Substitutions in a nanobody designed against a DUF2442 domain-containing protein

The target was a DUF2442 domain-containing protein from Spirochaetia. Its site comprised strands near the N-terminus and middle of the chain, a neighboring helical stretch and nearby loops.

Target sequence: MIQVIQVLPQDNYDVVIYFNNGVIKKYNVGHLVGKGVFKVLEDKKFYRENCTVLNHTLAWTLDGSYDPEHCIDLDPLVLYQEGVVIQDPLEVRA

Starting nanobody sequence: QVQLVESGGGLVQAEGSLRLSCLVSGDVRRLQLAGWYRQAPGKQREFVARIFALGFPVYADSVRGRFTISKDNSKKTLYLQMGSLQPEDTAVYYCRLVGYYNYWGQGTQVTVSS

Here is the predicted structure of the unmutated complex.
Amino acid sequence: MIQVIQVLPQDNYDVVIYFNNGVIKKYNVGHLVGKGVFKVLEDKKFYRENCTVLNHTLAWTLDGSYDPEHCIDLDPLVLYQEGVVIQDPLEVRA
Amino acid sequence: QVQLVESGGGLVQAEGSLRLSCLVSGDVRRLQLAGWYRQAPGKQREFVARIFALGFPVYADSVRGRFTISKDNSKKTLYLQMGSLQPEDTAVYYCRLVGYYNYWGQGTQVTVSS
């Protein structure tokens, strides 16, 4: 079962995603910004500060409670299938 | 403003144990990706251990089985339990918090005598 274990939001709505099988991918959420429930991501502070792992996937806590029922979350299979494999950014020089 | 303050370093005999703490203060709601690095004199800073948001640890080969990383979100504190210490573990140990921004502590000296 593919699960997300860590997320790192970056500039330009790129998100680095660590999966439980050791694969690391980058996924851009910019195409979702401003649509439906993702409208809140237009607020860059919200995007950066509320980004976390809930429900075993990339999520944003809506109220800062980290309640898995009060968040925006993405399908981890979509993240895995559509994300681009990268090397661990903590191991790569800038 | 976010600050990371390490404590728990010192002088210890070989085969001894130490527990390092890293207290995180400032505008951080909870610890997600955090870790420990170390730098011995004349060497580059090297990775020691990290812990992911869900609590999965990763260790450098040189410390696996001897060191244990953990965190306590209620106290905003990262820990490194160091056992079976050897002289080659002598270094300044730094904690790191990784997110949109990266933060480093100022370091704590660990010295292991033979």

All structures and outcomes were computed from predicted complexes, and none was measured. Residues were numbered sequentially along each chain, without an antibody numbering scheme. Every substitution was in the binder, and each candidate was built on and compared with the running best, initially the starting design.

The first candidate changed F to M at position 52 and A to W at position 53, in CDR2. F52 had packed against target I5, Q6 and Y18, and the backbone of A53 had hydrogen-bonded to target Q6. The pair was strongly disfavored by the calculation, and no reliable complex emerged. Losing the flat ring or crowding the backbone bond could have been responsible.

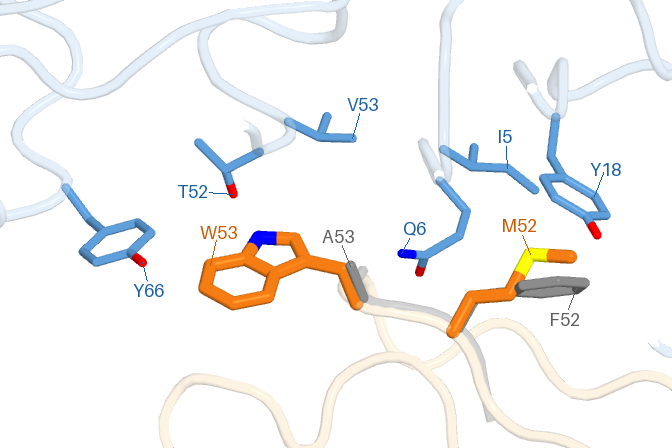
F to M at position 52 and A to W at 53 near target I5, Q6 and Y18, with old side chains gray, new ones orange and target residues blue. Throughout, dashed lines are the polar contacts of just the one model drawn; the text follows the consensus of the predictions, so the two can differ.

The next changed L to R at position 31 (CDR1) and P to T at position 57 (CDR2), where neither residue had made steady contact. It was predicted to bind better and became the running best. R31 hydrogen-bonded through its backbone to target Q6 and also bonded to the backbone of target V53, although binder R30 and Q32 lost their bonds to target T52. T57 made no steady contact, so the long, polar arginine was the likelier contributor.

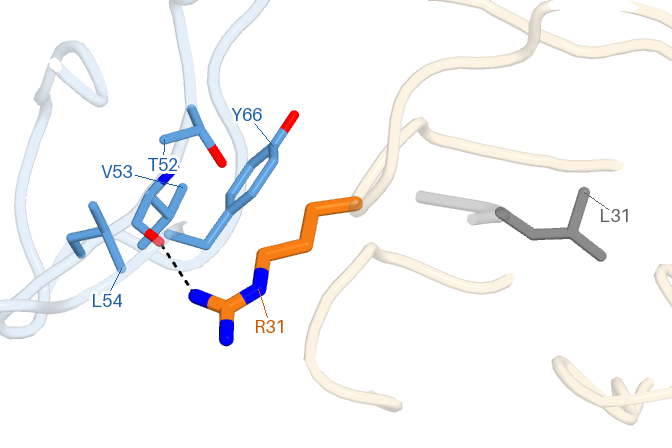
L to R at position 31 near target T52, V53 and Y66, with the old binder overlaid on the new pose.

L to A at position 33 (CDR1) was combined with F to W at position 56 (CDR2). L33 had rested on target Q6, Y18 and L90, and F56 on target I5. Affinity was expected to fall sharply, and the complex could not be modelled with confidence. Alanine may have left a cavity, or tryptophan may have been too bulky.

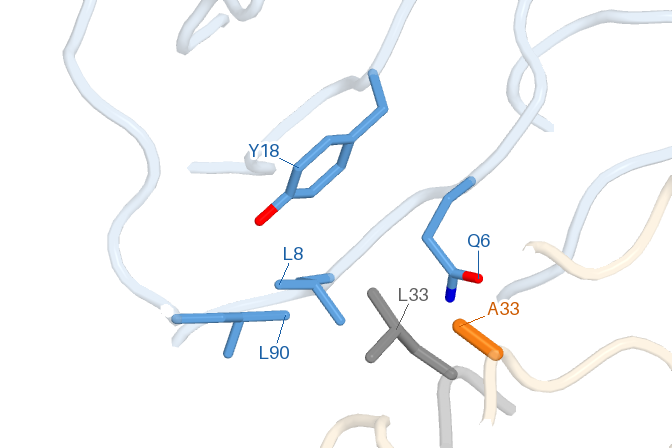
L to A at position 33 near target Q6, Y18 and L90.

In CDR3, a candidate changed G to N at position 99 and Y to F at position 100. G99 had grazed target L8 and P9, while Y100 had packed against target P9, Q10, D11 and R48 and hydrogen-bonded to D11. The calculation favored the pair, which was carried forward. F100 kept the packing without the hydrogen bond, N99 packed on target P9, and binder Y101 bonded to target E49. The ring apparently mattered more than its hydroxyl.

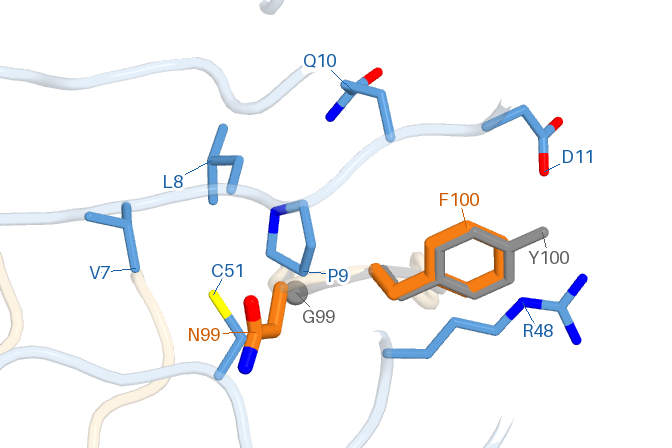
G to N at position 99 and Y to F at 100 near target P9, Q10, D11 and R48.

R to L at position 29 (CDR1) came with N to G at position 99. R29 had formed a salt bridge with target E49, and N99 had packed on target P9. This candidate was predicted to bind far worse. L29 made no steady contact, G99 only brushed target L8, binder F100 left target P9, and binder R31 lost its bond to target Q6. The effect therefore seemed to spread through both loops.

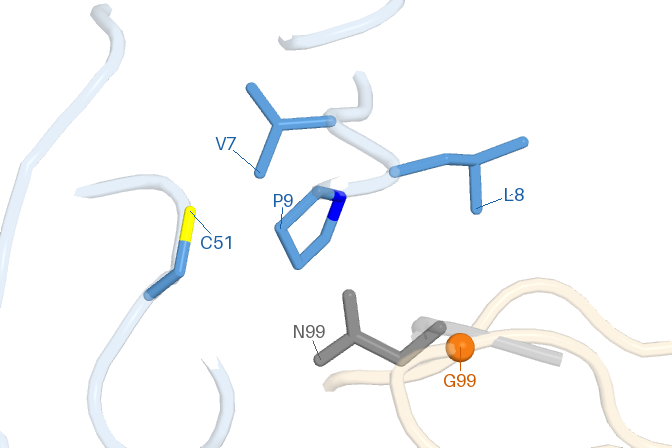
N to G at position 99 near target L8 and P9.

Another candidate changed L to H at position 33 and V to I at position 98 (CDR3). L33 had contacted target Q6, L8, Y18 and L90, and V98 had also packed on L90. It was heavily disfavored by the calculation and had no dependable pose. A polar ring or an extra carbon may have fitted poorly on this largely nonpolar patch.

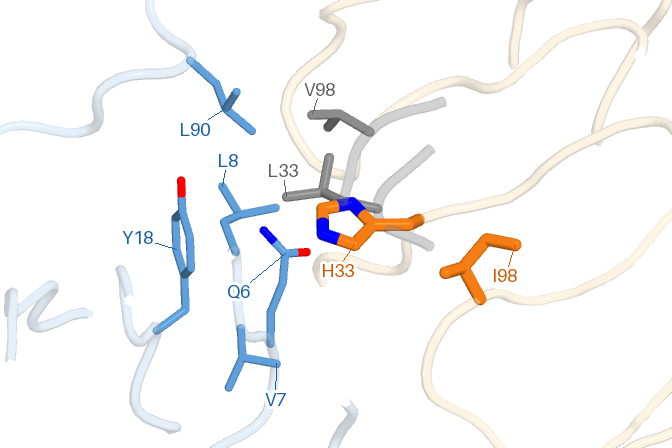
L to H at position 33 and V to I at 98 near target L8, Y18 and L90.

R to M at position 50 (CDR2) was paired with R to W at position 96 (CDR3). R50 had formed salt bridges with target D88 and E91, and R96 had lain against target L90. The pair was expected to reduce affinity greatly, and the pose was uncertain. Removing positive charge beside an acidic loop was a plausible cause, as was the bulk of tryptophan.

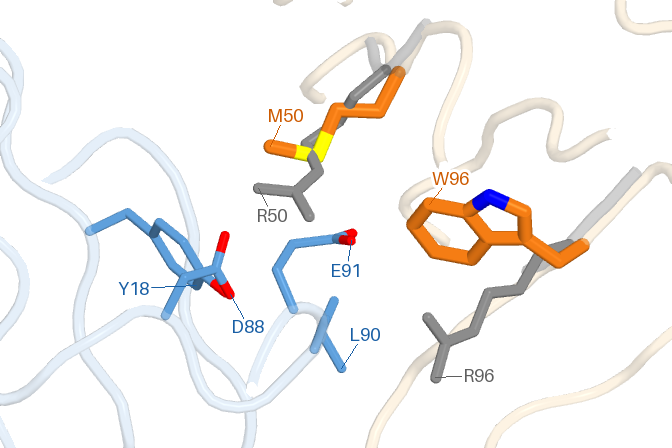
R to M at position 50 and R to W at 96, overlaid on the earlier pose near target D88, L90 and E91.

The following candidate changed R to K at position 31 and L to H at position 54 (CDR2). R31 had bonded to target Q6 and packed on target Y66, and L54 had packed on target I5 and V53. Predicted binding was much worse. K31 kept the Q6 bond and bonded to the target V53 backbone but left Y66, while H54 scarcely reached I5 and V53. Reduced packing at either position could have explained the result.

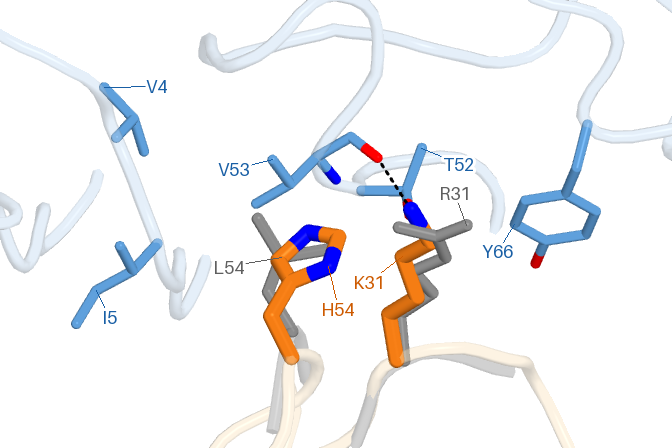
R to K at position 31 and L to H at 54 near target I5, V53 and Y66.

L to A at position 54 was then combined with F to I at position 56. Both residues had packed on target I5, and L54 also on target V53. The pair was expected to enhance affinity and entered the running best. Both new residues still packed on I5, and A54 added a backbone-to-backbone hydrogen bond with it. Smaller side chains probably let CDR2 approach the target strand more closely.

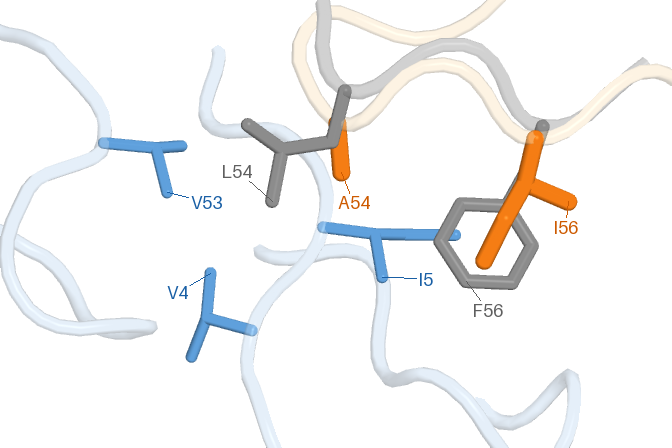
L to A at position 54 and F to I at 56 near target I5 and V53.

R to T at position 29 and V to E at position 98 replaced a salt bridge to target E49 and packing on target L8 and L90, respectively. The calculation strongly disfavored this candidate and gave no trustworthy pose. Burying a carboxylate between leucines was the likelier problem, though it was not tested alone.

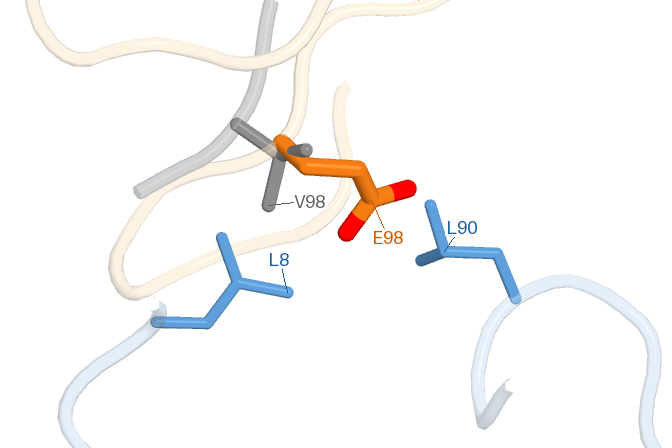
V to E at position 98 near target L8 and L90.

R to K at position 30 (CDR1) accompanied F to I at position 100. R30 had bonded to the target S65 backbone and packed on target Y66, and F100 had covered target P9, Q10, D11 and R48. The candidate was predicted to bind far worse. K30 kept only the Y66 contact, and I100 packed only on target R48 and E49. Branched isoleucine seemed unable to span the surface that the ring had covered.

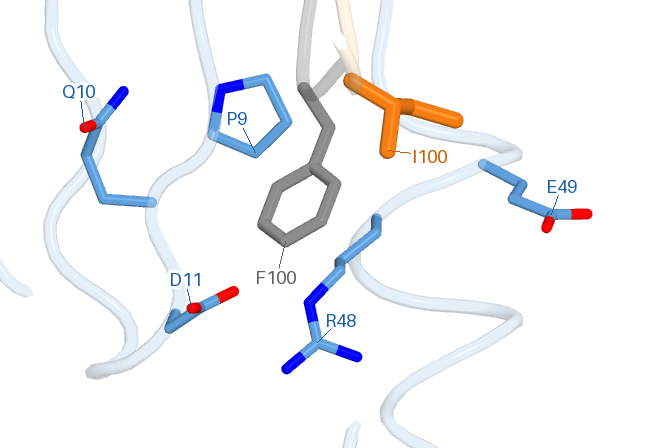
F to I at position 100 near target P9, Q10, D11, R48 and E49.

Next came R to Y at position 30 and Y to H at position 101 (CDR3). R30 had engaged target S65 and Y66, whereas Y101 had only grazed target E49. These substitutions were expected to reduce affinity. Y30 hardly touched Y66, H101 made no steady contact, and binder R29 lost its salt bridge. Tyrosine may have lacked the flexible reach of arginine.

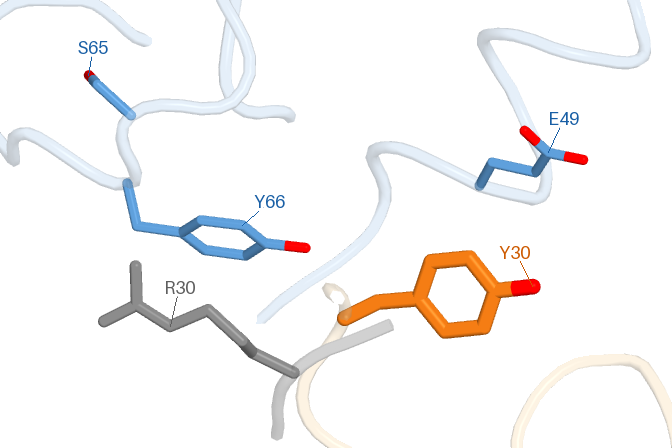
R to Y at position 30 near target S65 and Y66.

R to L at position 29 was tried with Q to A at position 32, both in CDR1. R29 had paired with target E49, and Q32 had lightly touched target Q6. The candidate was predicted to bind far better and became the running best. L29 made no steady contact and A32 only brushed Q6, but binder R31 now packed on target E49 and T52 and bonded to the E49 backbone. The gain thus appeared indirect, through repositioning of R31. The same leucine had appeared in a strongly disfavored candidate, so its surroundings probably mattered.

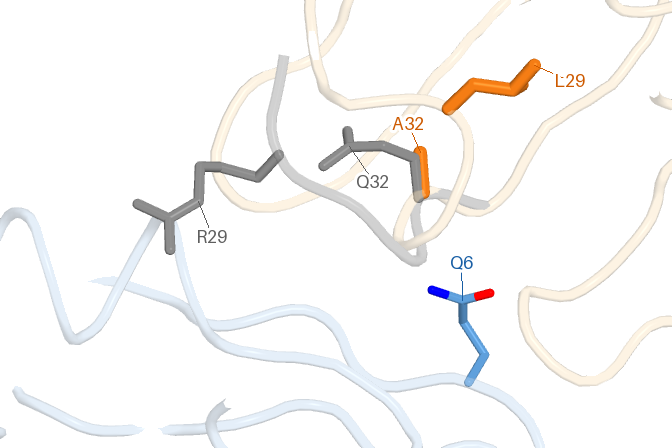
R to L at position 29 and Q to A at 32 near target Q6, with the old binder overlaid on the new pose.

A further candidate changed A to M at position 32 and N to G at position 99. A32 had lightly touched target Q6, and N99 target L8, P9 and Q10. Predicted affinity was about unchanged, and the running best stood. The new residues made the same marginal contacts, suggesting that both positions were tolerant in this background.

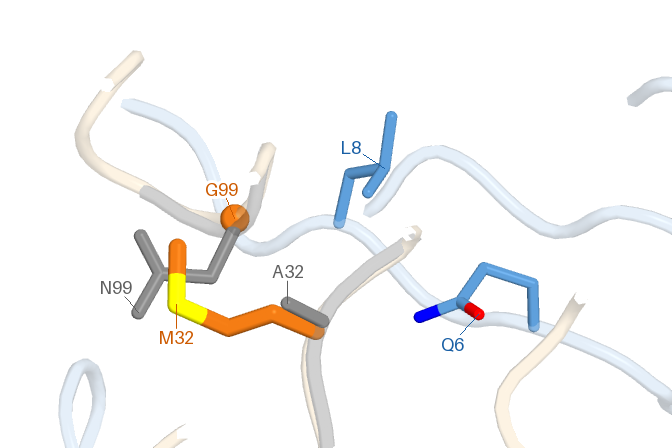
A to M at position 32 and N to G at 99 near target Q6 and L8.

I to T at position 56 was paired with Y to M at position 101. I56 had packed on target I5, and Y101 had skimmed target R48. The calculation showed no clear preference, so neither was kept. M101 made no steady contact, while T56, also branched at its beta carbon, preserved the I5 packing.

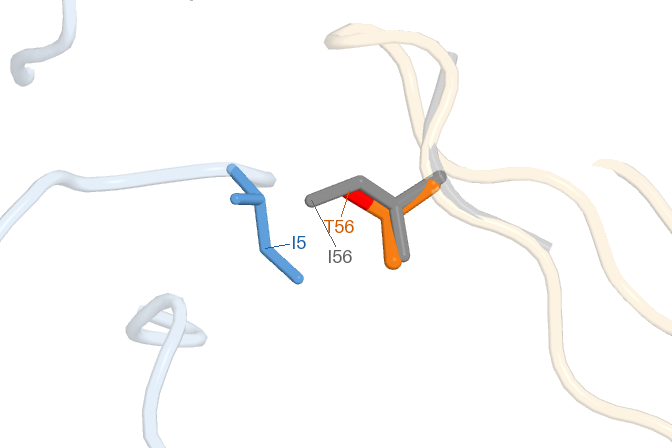
I to T at position 56 near target I5.

D to E at position 27 (CDR1) came with R to K at position 96. D27 had grazed target Y66, and R96 had packed on target L90. The candidate was predicted to bind about equally well and was not retained. E27 had no steady contact and K96 only brushed L90, so the original contacts appeared to contribute little.

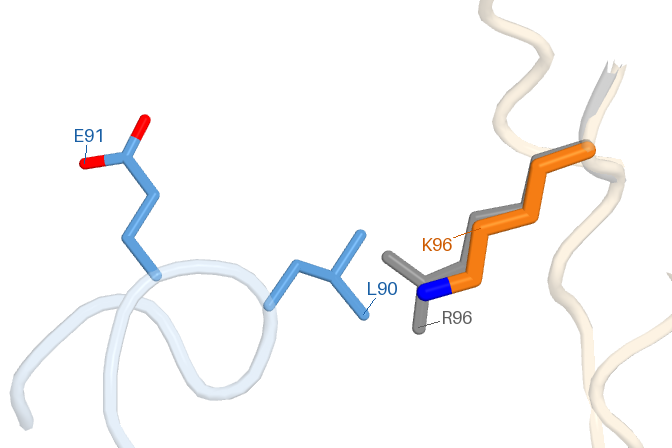
R to K at position 96 near target L90 and E91.

L to W at position 33 was combined with A to Y at position 53. L33 had packed on target Q6, Y18 and L90, and A53 had bonded to target Q6. A large loss of affinity was predicted. W33 kept Q6 and L90 but lost Y18, while Y53 kept its bond and added packing and a hydrogen bond at target V53. The added contacts did not account for the outcome, though the large rings may have strained the fit.

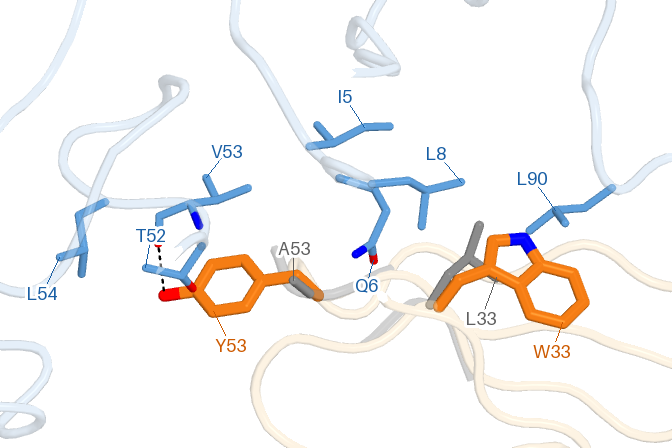
L to W at position 33 and A to Y at 53 near target Q6, V53 and L90.

N to L at position 99 was tested with F to Y at position 100. N99 had skimmed target L8, P9 and Q10, and F100 had packed on target P9, Q10, D11 and R48. The calculation rated the pair about level with the running best, which remained. L99 packed on P9, and Y100 kept the ring contacts and regained the D11 bond, suggesting that either aromatic residue suited this surface.

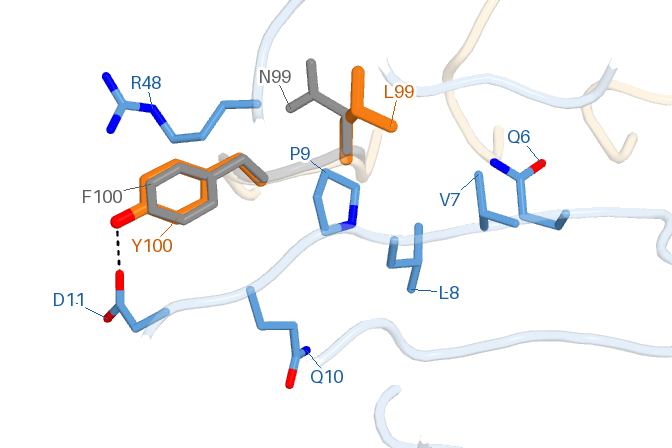
N to L at position 99 and F to Y at 100 near target P9, Q10, D11 and R48.

The best design overall carried L29, R31, A32, A54, I56, T57, N99 and F100. It was predicted to bind far better than the starting nanobody, with a confidently modelled interface.

Final sequence: QVQLVESGGGLVQAEGSLRLSCLVSGDVLRRALAGWYRQAPGKQREFVARIFAAGITVYADSVRGRFTISKDNSKKTLYLQMGSLQPEDTAVYYCRLVNFYNYWGQGTQVTVSS

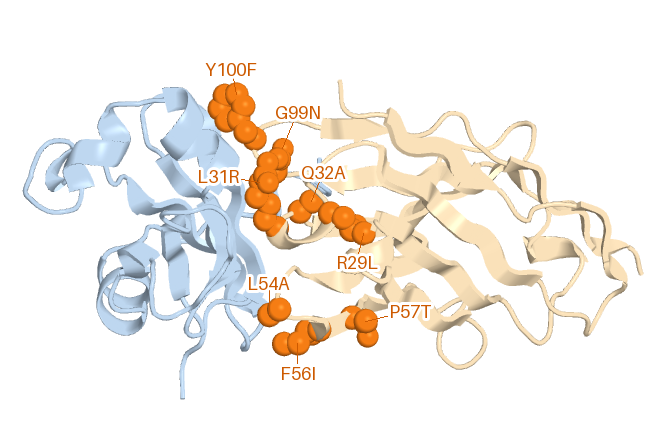
The final complex, with the target pale blue, the binder pale orange and side chains that differ from the start as orange spheres.

Because substitutions came in pairs, single-position preferences remained inferences. The predictions favored a binder with L33 and V98 on the nonpolar patch around target L8, Y18 and L90, F52 against target I5, Q6 and Y18, and small residues at 53 and 54 whose backbones bonded to target Q6 and I5. They also favored isoleucine or threonine at 56, phenylalanine or tyrosine at 100 over target P9 to D11 and R48, and arginines at 30 against target Y66, at 31 among target E49, T52 and Y66, and at 50 opposite target D88 and E91. Binder positions 27, 32, 99 and 101 appeared more tolerant in the final background. The calculation disfavored candidates that resized binder residue 33, put polar groups at 33 or 98, placed large rings at 53, removed the charge at 50 or lost the ring at 52 or 100.